Mutations in a minibinder against a deazaflavin-dependent oxidoreductase

The target is a nitroreductase family deazaflavin-dependent oxidoreductase from a Chloroflexota bacterium: MALAGDLEAVLREARELDLTTTGRVTGGPHTVELWFAYQDGHVYFLSGVSSQGRPTDWYRNLRARPSASLRVKDRDIAVEATPFDAPEAADAFVMGLFRRKYGARTVNTWYRGSPHFPVRLRVVG

The starting design is a 64-residue minibinder: QEPFTAAEKEDILEDARDFLKNGKLRPPPLSMFGTSSSGDDDDGRDAAADALRFMRDQLRRALQ

Predicted structure:
């Protein structure tokens, strides 16, 4: 499905979005505010890993149920988590997107030296 | 993991100072874990607590 031009502009310009996943335990909505990158009909995140090695709640929810929604400014967007085409290159790819959007300072300081998981979501509608 | 450069240490400390002074700082670690309006994960964990522990760990590395 083709993405509306004003929606692409919003996704390129916005610094943060709300991601709503379905709770893997409760079945209810769980909403978090995240940084993200957007390219060619896809939204990307870098999910943190706790000091005990535990992935984020929203990452685990997406692994259990890949359908989710985003809210960017006043727009609601349906998305679906999808595997990367080249998983071994996925981290470098998303890190590059974040470096371009948020700057090398952020990536080199907080992301490069820290455990994280790259995540890709396809925009459905 | 790789040691921080002097510039990275300075950036981490600057981000931490801004957080303490401004109260509405959105430091990068919180953007990795997510900020929830409810404060609770699906399994009862607090994402904000994970983010703060992450910041504590990064600050300790920056101060070494």
């Amino acid at each position: 499905m083709a993405l509306a031009g004003d929606l692409e502009a919003v996704l390129r310009e916005a610094r943060e979005l709300d991601l709503t996943t379905t709770g893997r335990v409760t079945g209810g909505p769980h909403t978090v505010e995240l940084w993200f990158a957007y390219q060619d009909g896809h939204v990307y995140f870098l999910s943190g890993v706790s000091s005990q090695g535990r992935p984020t709640d929203w990452y685990r929810n997406l692994r259990a149920r890949p359908s989710a929604s985003l809210r960017v400014k006043d727009r609601d967007i349906a998305v679906e988590a999808t595997p990367f085409d080249a998983p071994e290159a996925a981290d470098a790819f998303v890190m590059g997107l974040f470096r371009r959007k948020y700057g090398a300072r952020t990536v080199n300081t907080w992301y490069r030296g820290s455990p994280h998981f790259p995540v890709r979501l396809r925009v459905v509608g | 993991q790789e040691p921080f450069t002097a510039a990275e240490k300075e950036d981490i400390l600057e981000d931490a100072r801004d957080f303490l002074k401004n109260g509405k700082l959105r430091p990068p670690p919180l953007s990795m874990f997510g900020t929830s309006s409810s404060g609770d994960d699906d399994d009862g964990r607090d994402a904000a607590a994970d983010a703060l522990r992450f910041m504590r760990d990064q600050l300790r590395r920056a101060l070494q």

The site on the target includes a strand running through Thr31 and Glu33, the nearby Trp35, a loop from Gly48 to Thr56, and a helical stretch from Arg105 to Arg112. All structures and binding outcomes described here are computed, and none has been measured. Each set of mutations is made on the working design, the best so far, which at first is the starting sequence.

P29V/Q58L is predicted to leave binding about the same and is set aside. The mutations lie in binder helices 2 and 3. The model cannot place the binder reliably with or without them, so there are no contacts to compare.

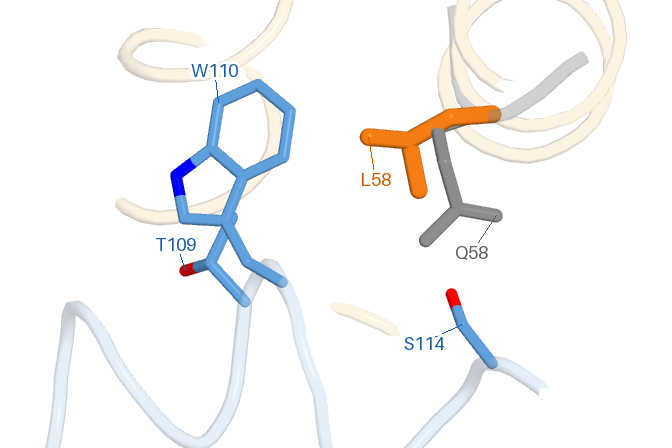
Q58L near target Thr109, Trp110 and Ser114, with the old side chain in gray, the new one in orange and target residues in blue. In every panel, a dashed line is a polar contact in that particular model; some don't hold up in repeat predictions, and the text doesn't count them.

I12Y is expected to hurt and is dropped. It puts a larger, aromatic side chain with a hydroxyl into binder helix 1, but the placement remains too uncertain to explain the decline.

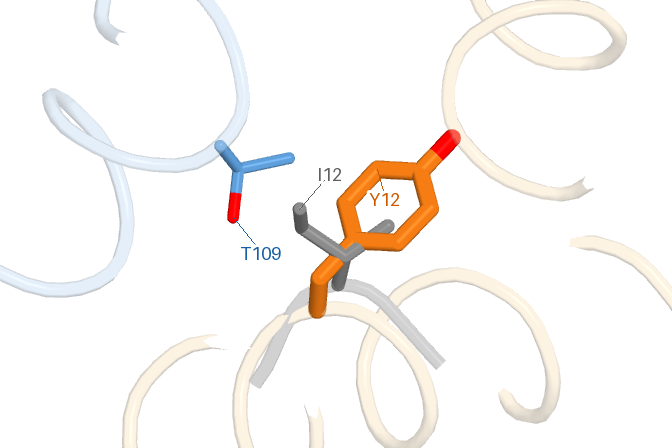
I12Y beside target Thr109, with the old binder laid onto the new pose.

I12F makes no appreciable difference to predicted binding and is not kept. The pose is still unresolved, although the contrast with tyrosine suggests that an aromatic ring alone does not account for that penalty.

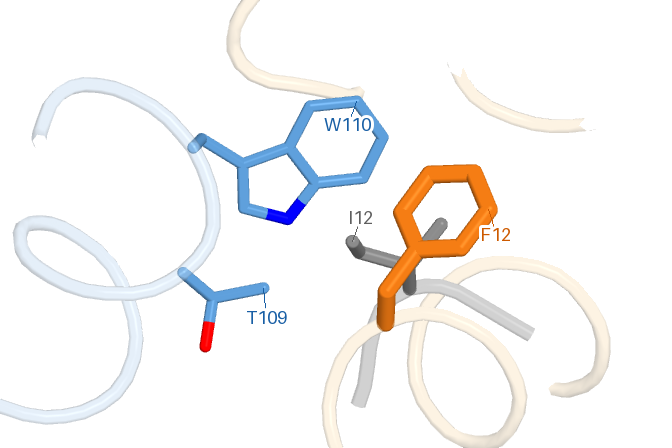
I12F with target Thr109 and Trp110.

The E2S/I12L/D43L design is less likely to bind, by the model, and is discarded. It removes two acidic side chains from binder loops and shifts the branch point at position 12. With no dependable pose, the cause is unclear.

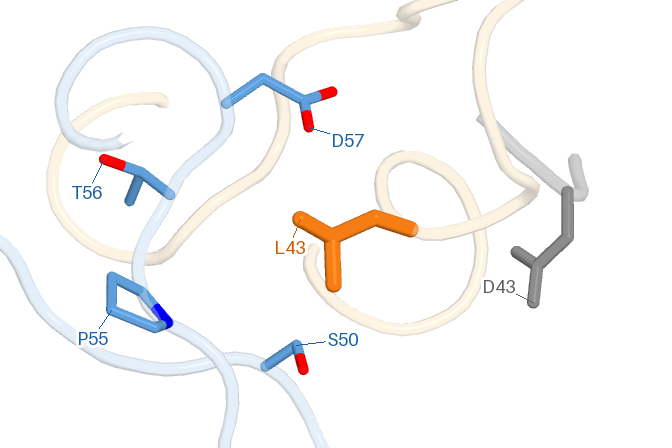
D43L near target Ser50, Pro55, Thr56 and Asp57, with the old binder laid onto the new pose.

I12V/D15A/S31A is predicted to bind better and becomes the working design. The binder now takes a defined position: Val12 and Ala15 in helix 1 rest against target Trp110, and Ala31 in helix 2 meets target Trp35. Compact nonpolar groups plausibly suit these rings, whereas aspartate and serine are costlier to remove from water. No single mutation can be given the credit.

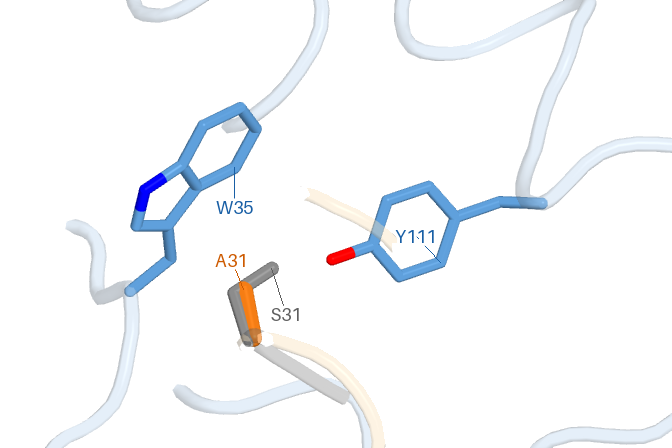
S31A with target Trp35 and Tyr111.

A7I/V12A/F54M is predicted to destabilize the complex severely and is rejected. Beforehand, binder Ala7 touches target Arg105 and hydrogen-bonds to it through the backbone, Val12 contacts target Trp110, and Phe54 in helix 3 lies against target Trp110 and Ser114. Afterward, no reliable pose remains. Shortening the valine and removing the phenyl ring may weaken packing around the tryptophan, though added bulk at position 7 could also contribute.

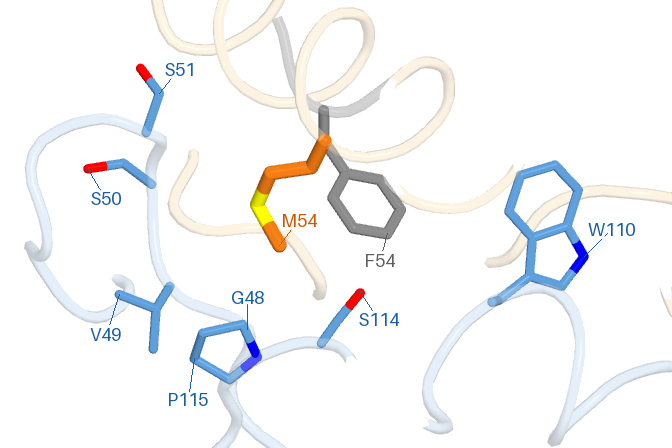
F54M among target Gly48 to Ser51, Trp110, Ser114 and Pro115.

S37R is expected to help and is carried forward. Ser37, in a binder loop, only grazes target Thr31. Arg37 forms salt bridges with target Asp18 and Glu33, lies along the strand from Thr31 to Glu33, and shares a backbone hydrogen bond with Thr31. A long, positive side chain appears well matched to this acidic patch, outweighing a lost contact between binder Asp50 and target Ser50.

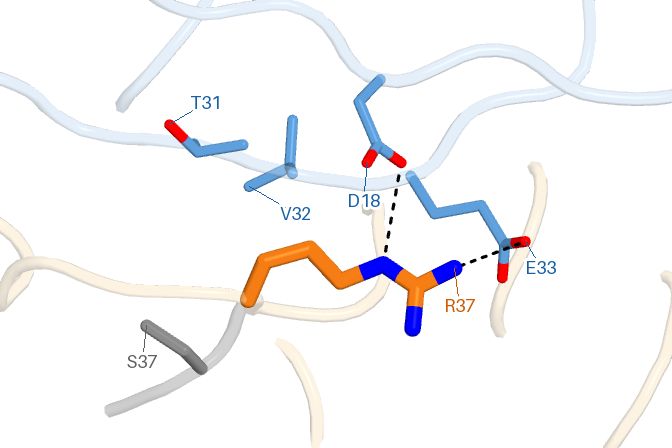
S37R with target Asp18, Thr31, Val32 and Glu33.

P29V/A48R is predicted to stabilize the complex, and both mutations join the working design. Binder Val29 contacts target Trp110 as the proline did, while position 48 in helix 3 has no persistent target contact before or after. Elsewhere, binder Ser38 gains a hydrogen bond to the target Thr31 backbone, Asp50 regains target Ser50, and Arg53 approaches the like-charged target Arg54; contacts from binder Phe4 and Asp42 are lost. P29V brought no gain earlier alongside Q58L, so the benefit may come from A48R or depend on the new background.

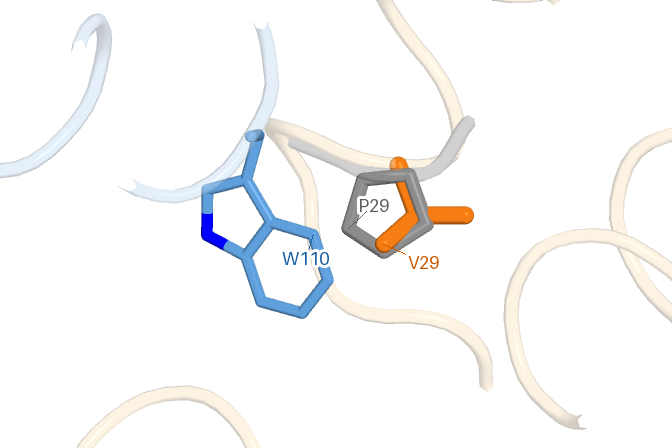
P29V beside target Trp110.

A7E/V12G is predicted to bind far worse and is not retained. Binder Glu7 touches target Arg105 but lacks the backbone hydrogen bond of Ala7. Where Val12 sat against target Trp110, Gly12 scarcely reaches that residue or Thr109. Glycine probably leaves a gap and may loosen helix 1, though its effect is not isolated.

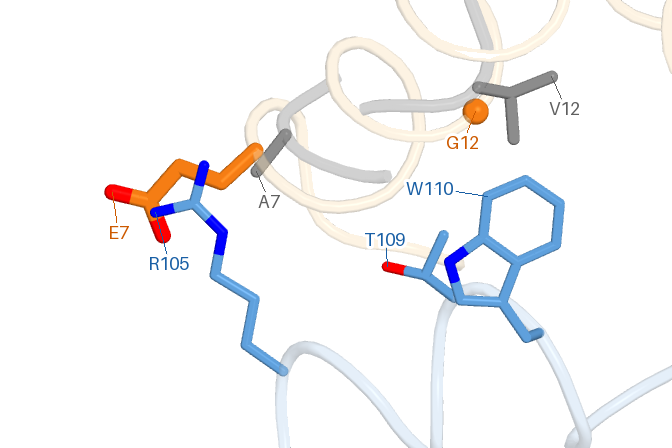
V12G and A7E with target Arg105, Thr109 and Trp110.

T35S/R45L/D50N is expected to hurt greatly and is dropped. In the binder's long loop, Ser35 keeps the backbone hydrogen bond to target Glu33, while Leu45 gives up the contact Arg45 made with target Arg54. In helix 3, Asn50 still touches target Ser50 but loses the aspartate's salt bridge to Arg54. Any relief from separating the two arginines seems too small to offset the losses.

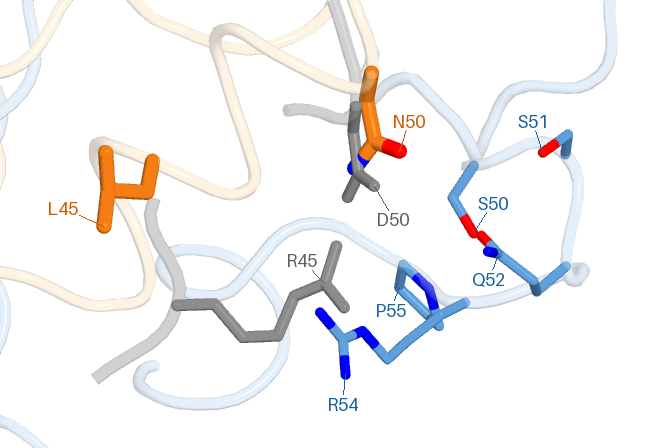
D50N and R45L with target Ser50, Ser51, Gln52, Arg54 and Pro55.

D50N alone is predicted to destabilize the complex and is also dropped. The neutral amide again preserves contact with target Ser50 and forfeits the salt bridge to target Arg54. Binder Asp46 pairs with that arginine instead, apparently without making up the difference. This points to a role for negative charge at position 50, and the milder decline suggests that T35S, R45L or both added to the previous one.

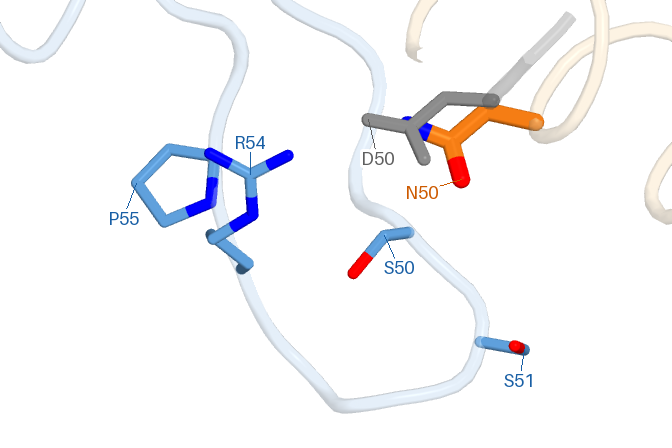
D50N with target Ser50, Ser51, Arg54 and Pro55.

By the model, E10R/R56K/Q58D is much less likely to bind, so the working design stands. Binder Glu10 brushes target Arg105, whereas Arg10 has no lasting target contact, and neither residue at position 56 has one. Binder Asp58 stays against target Trp110, like the glutamine, and adds a hydrogen bond to target Ser114, but binder Met55 loses contact with the tryptophan. Repulsion from Arg105 and a charge beside the aromatic ring are both possible causes.

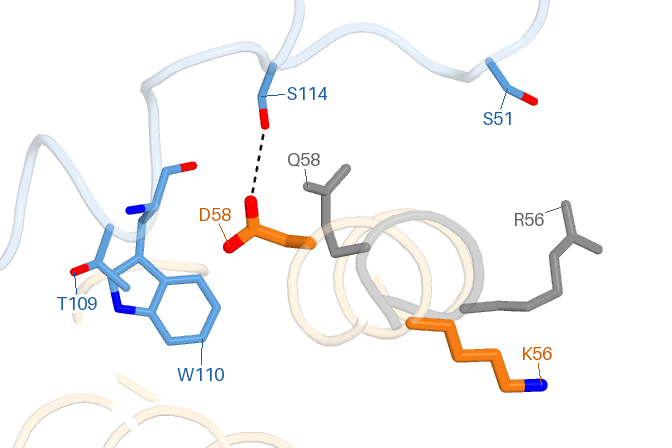
Q58D and R56K with target Ser51, Thr109, Trp110 and Ser114.

E8Q/F33I/D50Y is predicted to bind much worse and is rejected. In the working design, binder Glu8 forms a salt bridge with target Arg112, and Asp50 forms one with target Arg54. Binder Phe33, in helix 2, nestles against target Gly48, Val49 and Thr56. With both charges and that ring removed, the binder can no longer be placed with confidence, and any of the three changes could be responsible.

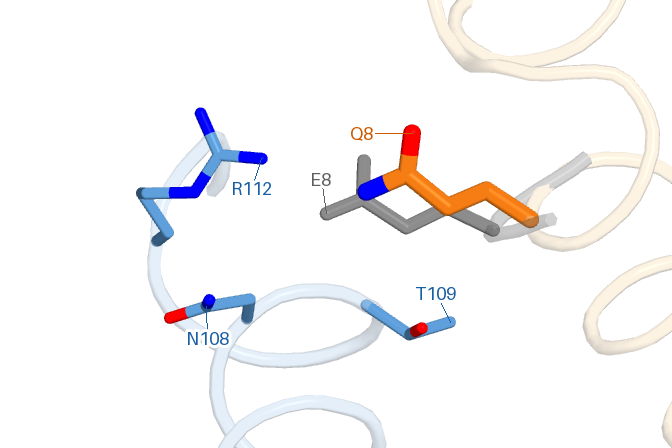
E8Q near target Asn108, Thr109 and Arg112, with the variant laid onto the earlier design's pose.

M32L/T35S/R45S is expected neither to help nor to hurt and is not adopted. In binder helix 2, Leu32 keeps the methionine's contacts with target Gly48 and Tyr111 and trades Trp110 for Leu46 and Ser47. Binder Ser35 preserves the backbone bond to target Glu33, while Ser45 lets go of target Arg54. Positions 32 and 35 may tolerate these similar side chains because their hydrogen bonds use the main chain.

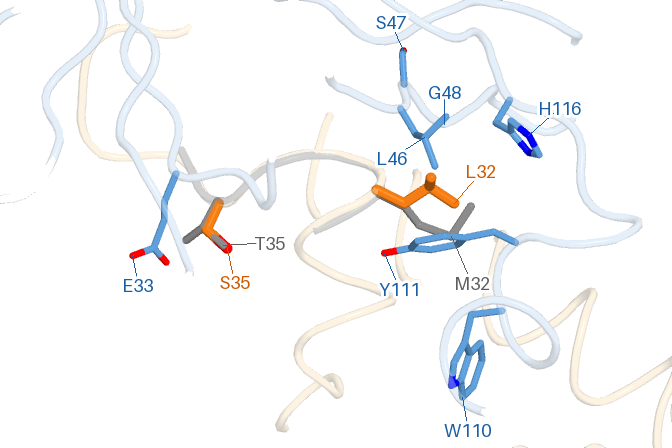
M32L and T35S with target Glu33, Leu46 to Gly48, Trp110 and Tyr111.

E8V/S38V/R61Q is predicted to destabilize the complex strongly and is discarded. Before the change, binder Glu8 lies against target Asn108 and Thr109 while pairing with Arg112, binder Ser38 touches target His30 and bonds to the Thr31 backbone, and binder Arg61 meets target Gly113. The variant has no trustworthy pose. Valine can supply neither the salt bridge nor the side-chain hydrogen bond, which may explain the loss.

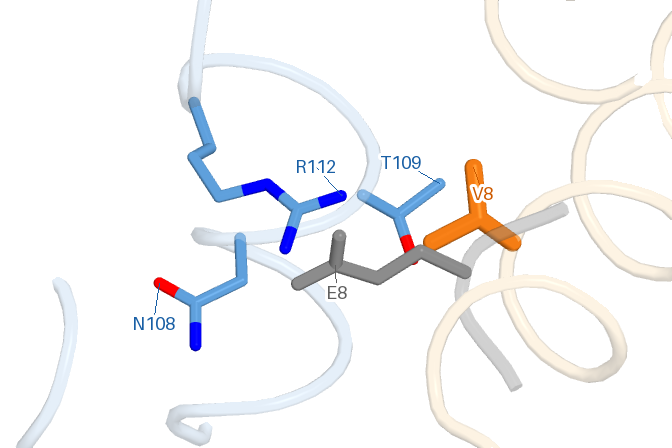
E8V with target Asn108, Thr109 and Arg112.

R53D makes the design more likely to bind, by the model, and is kept. Arg53 in binder helix 3 sits close to target Arg54, whereas Asp53 hydrogen-bonds to both the side chain and backbone of target Ser51. Exchanging repulsion for hydrogen bonds is the likely benefit. Distant contacts shift too: binder Asp11 gains a hydrogen bond to target Thr109, and binder Ala7 loses its bond to target Arg105.

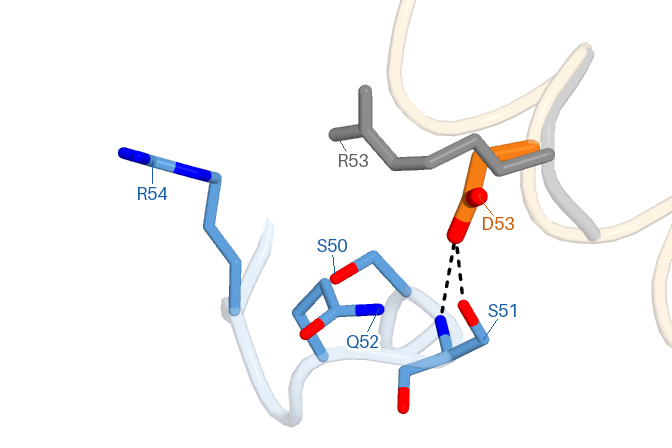
R53D with target Ser50, Ser51, Gln52 and Arg54.

The best design carries I12V/D15A/P29V/S31A/S37R/A48R/R53D, has a confidently modelled interface, and is predicted to bind far better than the start: QEPFTAAEKEDVLEAARDFLKNGKLRPPVLAMFGTSRSGDDDDGRDARADALDFMRDQLRRALQ

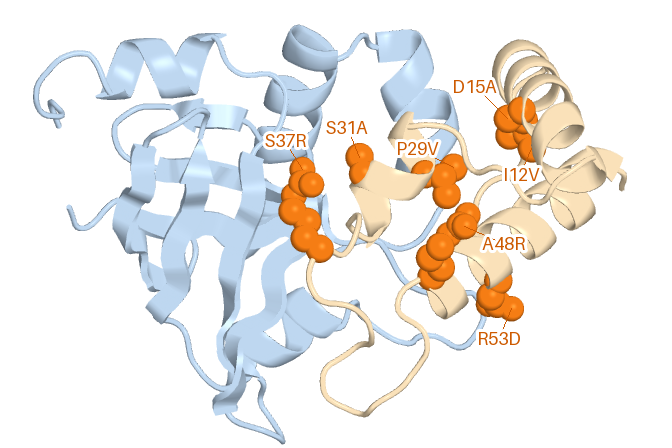
The whole final complex, with the target in pale blue, the binder in pale orange and side chains that differ from the start as orange spheres.

The predictions favor a binder that covers target Trp110 and Trp35 with nonpolar side chains. Valine at binder position 12 and alanines at 15 and 31 help as a group, and Pro28, Val29, Met32, Phe54 and Met55 complete the modelled packing, with Phe33 against the target's Gly48 loop. Around this core, they favor complementary polar groups: binder Arg37 for target Asp18 and Glu33, binder Asp50 for target Arg54, and binder Asp53 for target Ser51, each supported by a single mutation. Binder Glu8 opposite target Arg112 also appears useful, although it changes only in combinations.

The predictions disfavor tyrosine at binder position 12, neutralizing position 50, and arginine at position 53. Combined mutations also argue, less directly, against shrinking Val12, replacing Phe33 or Phe54, or putting nonpolar side chains at positions 8 and 38.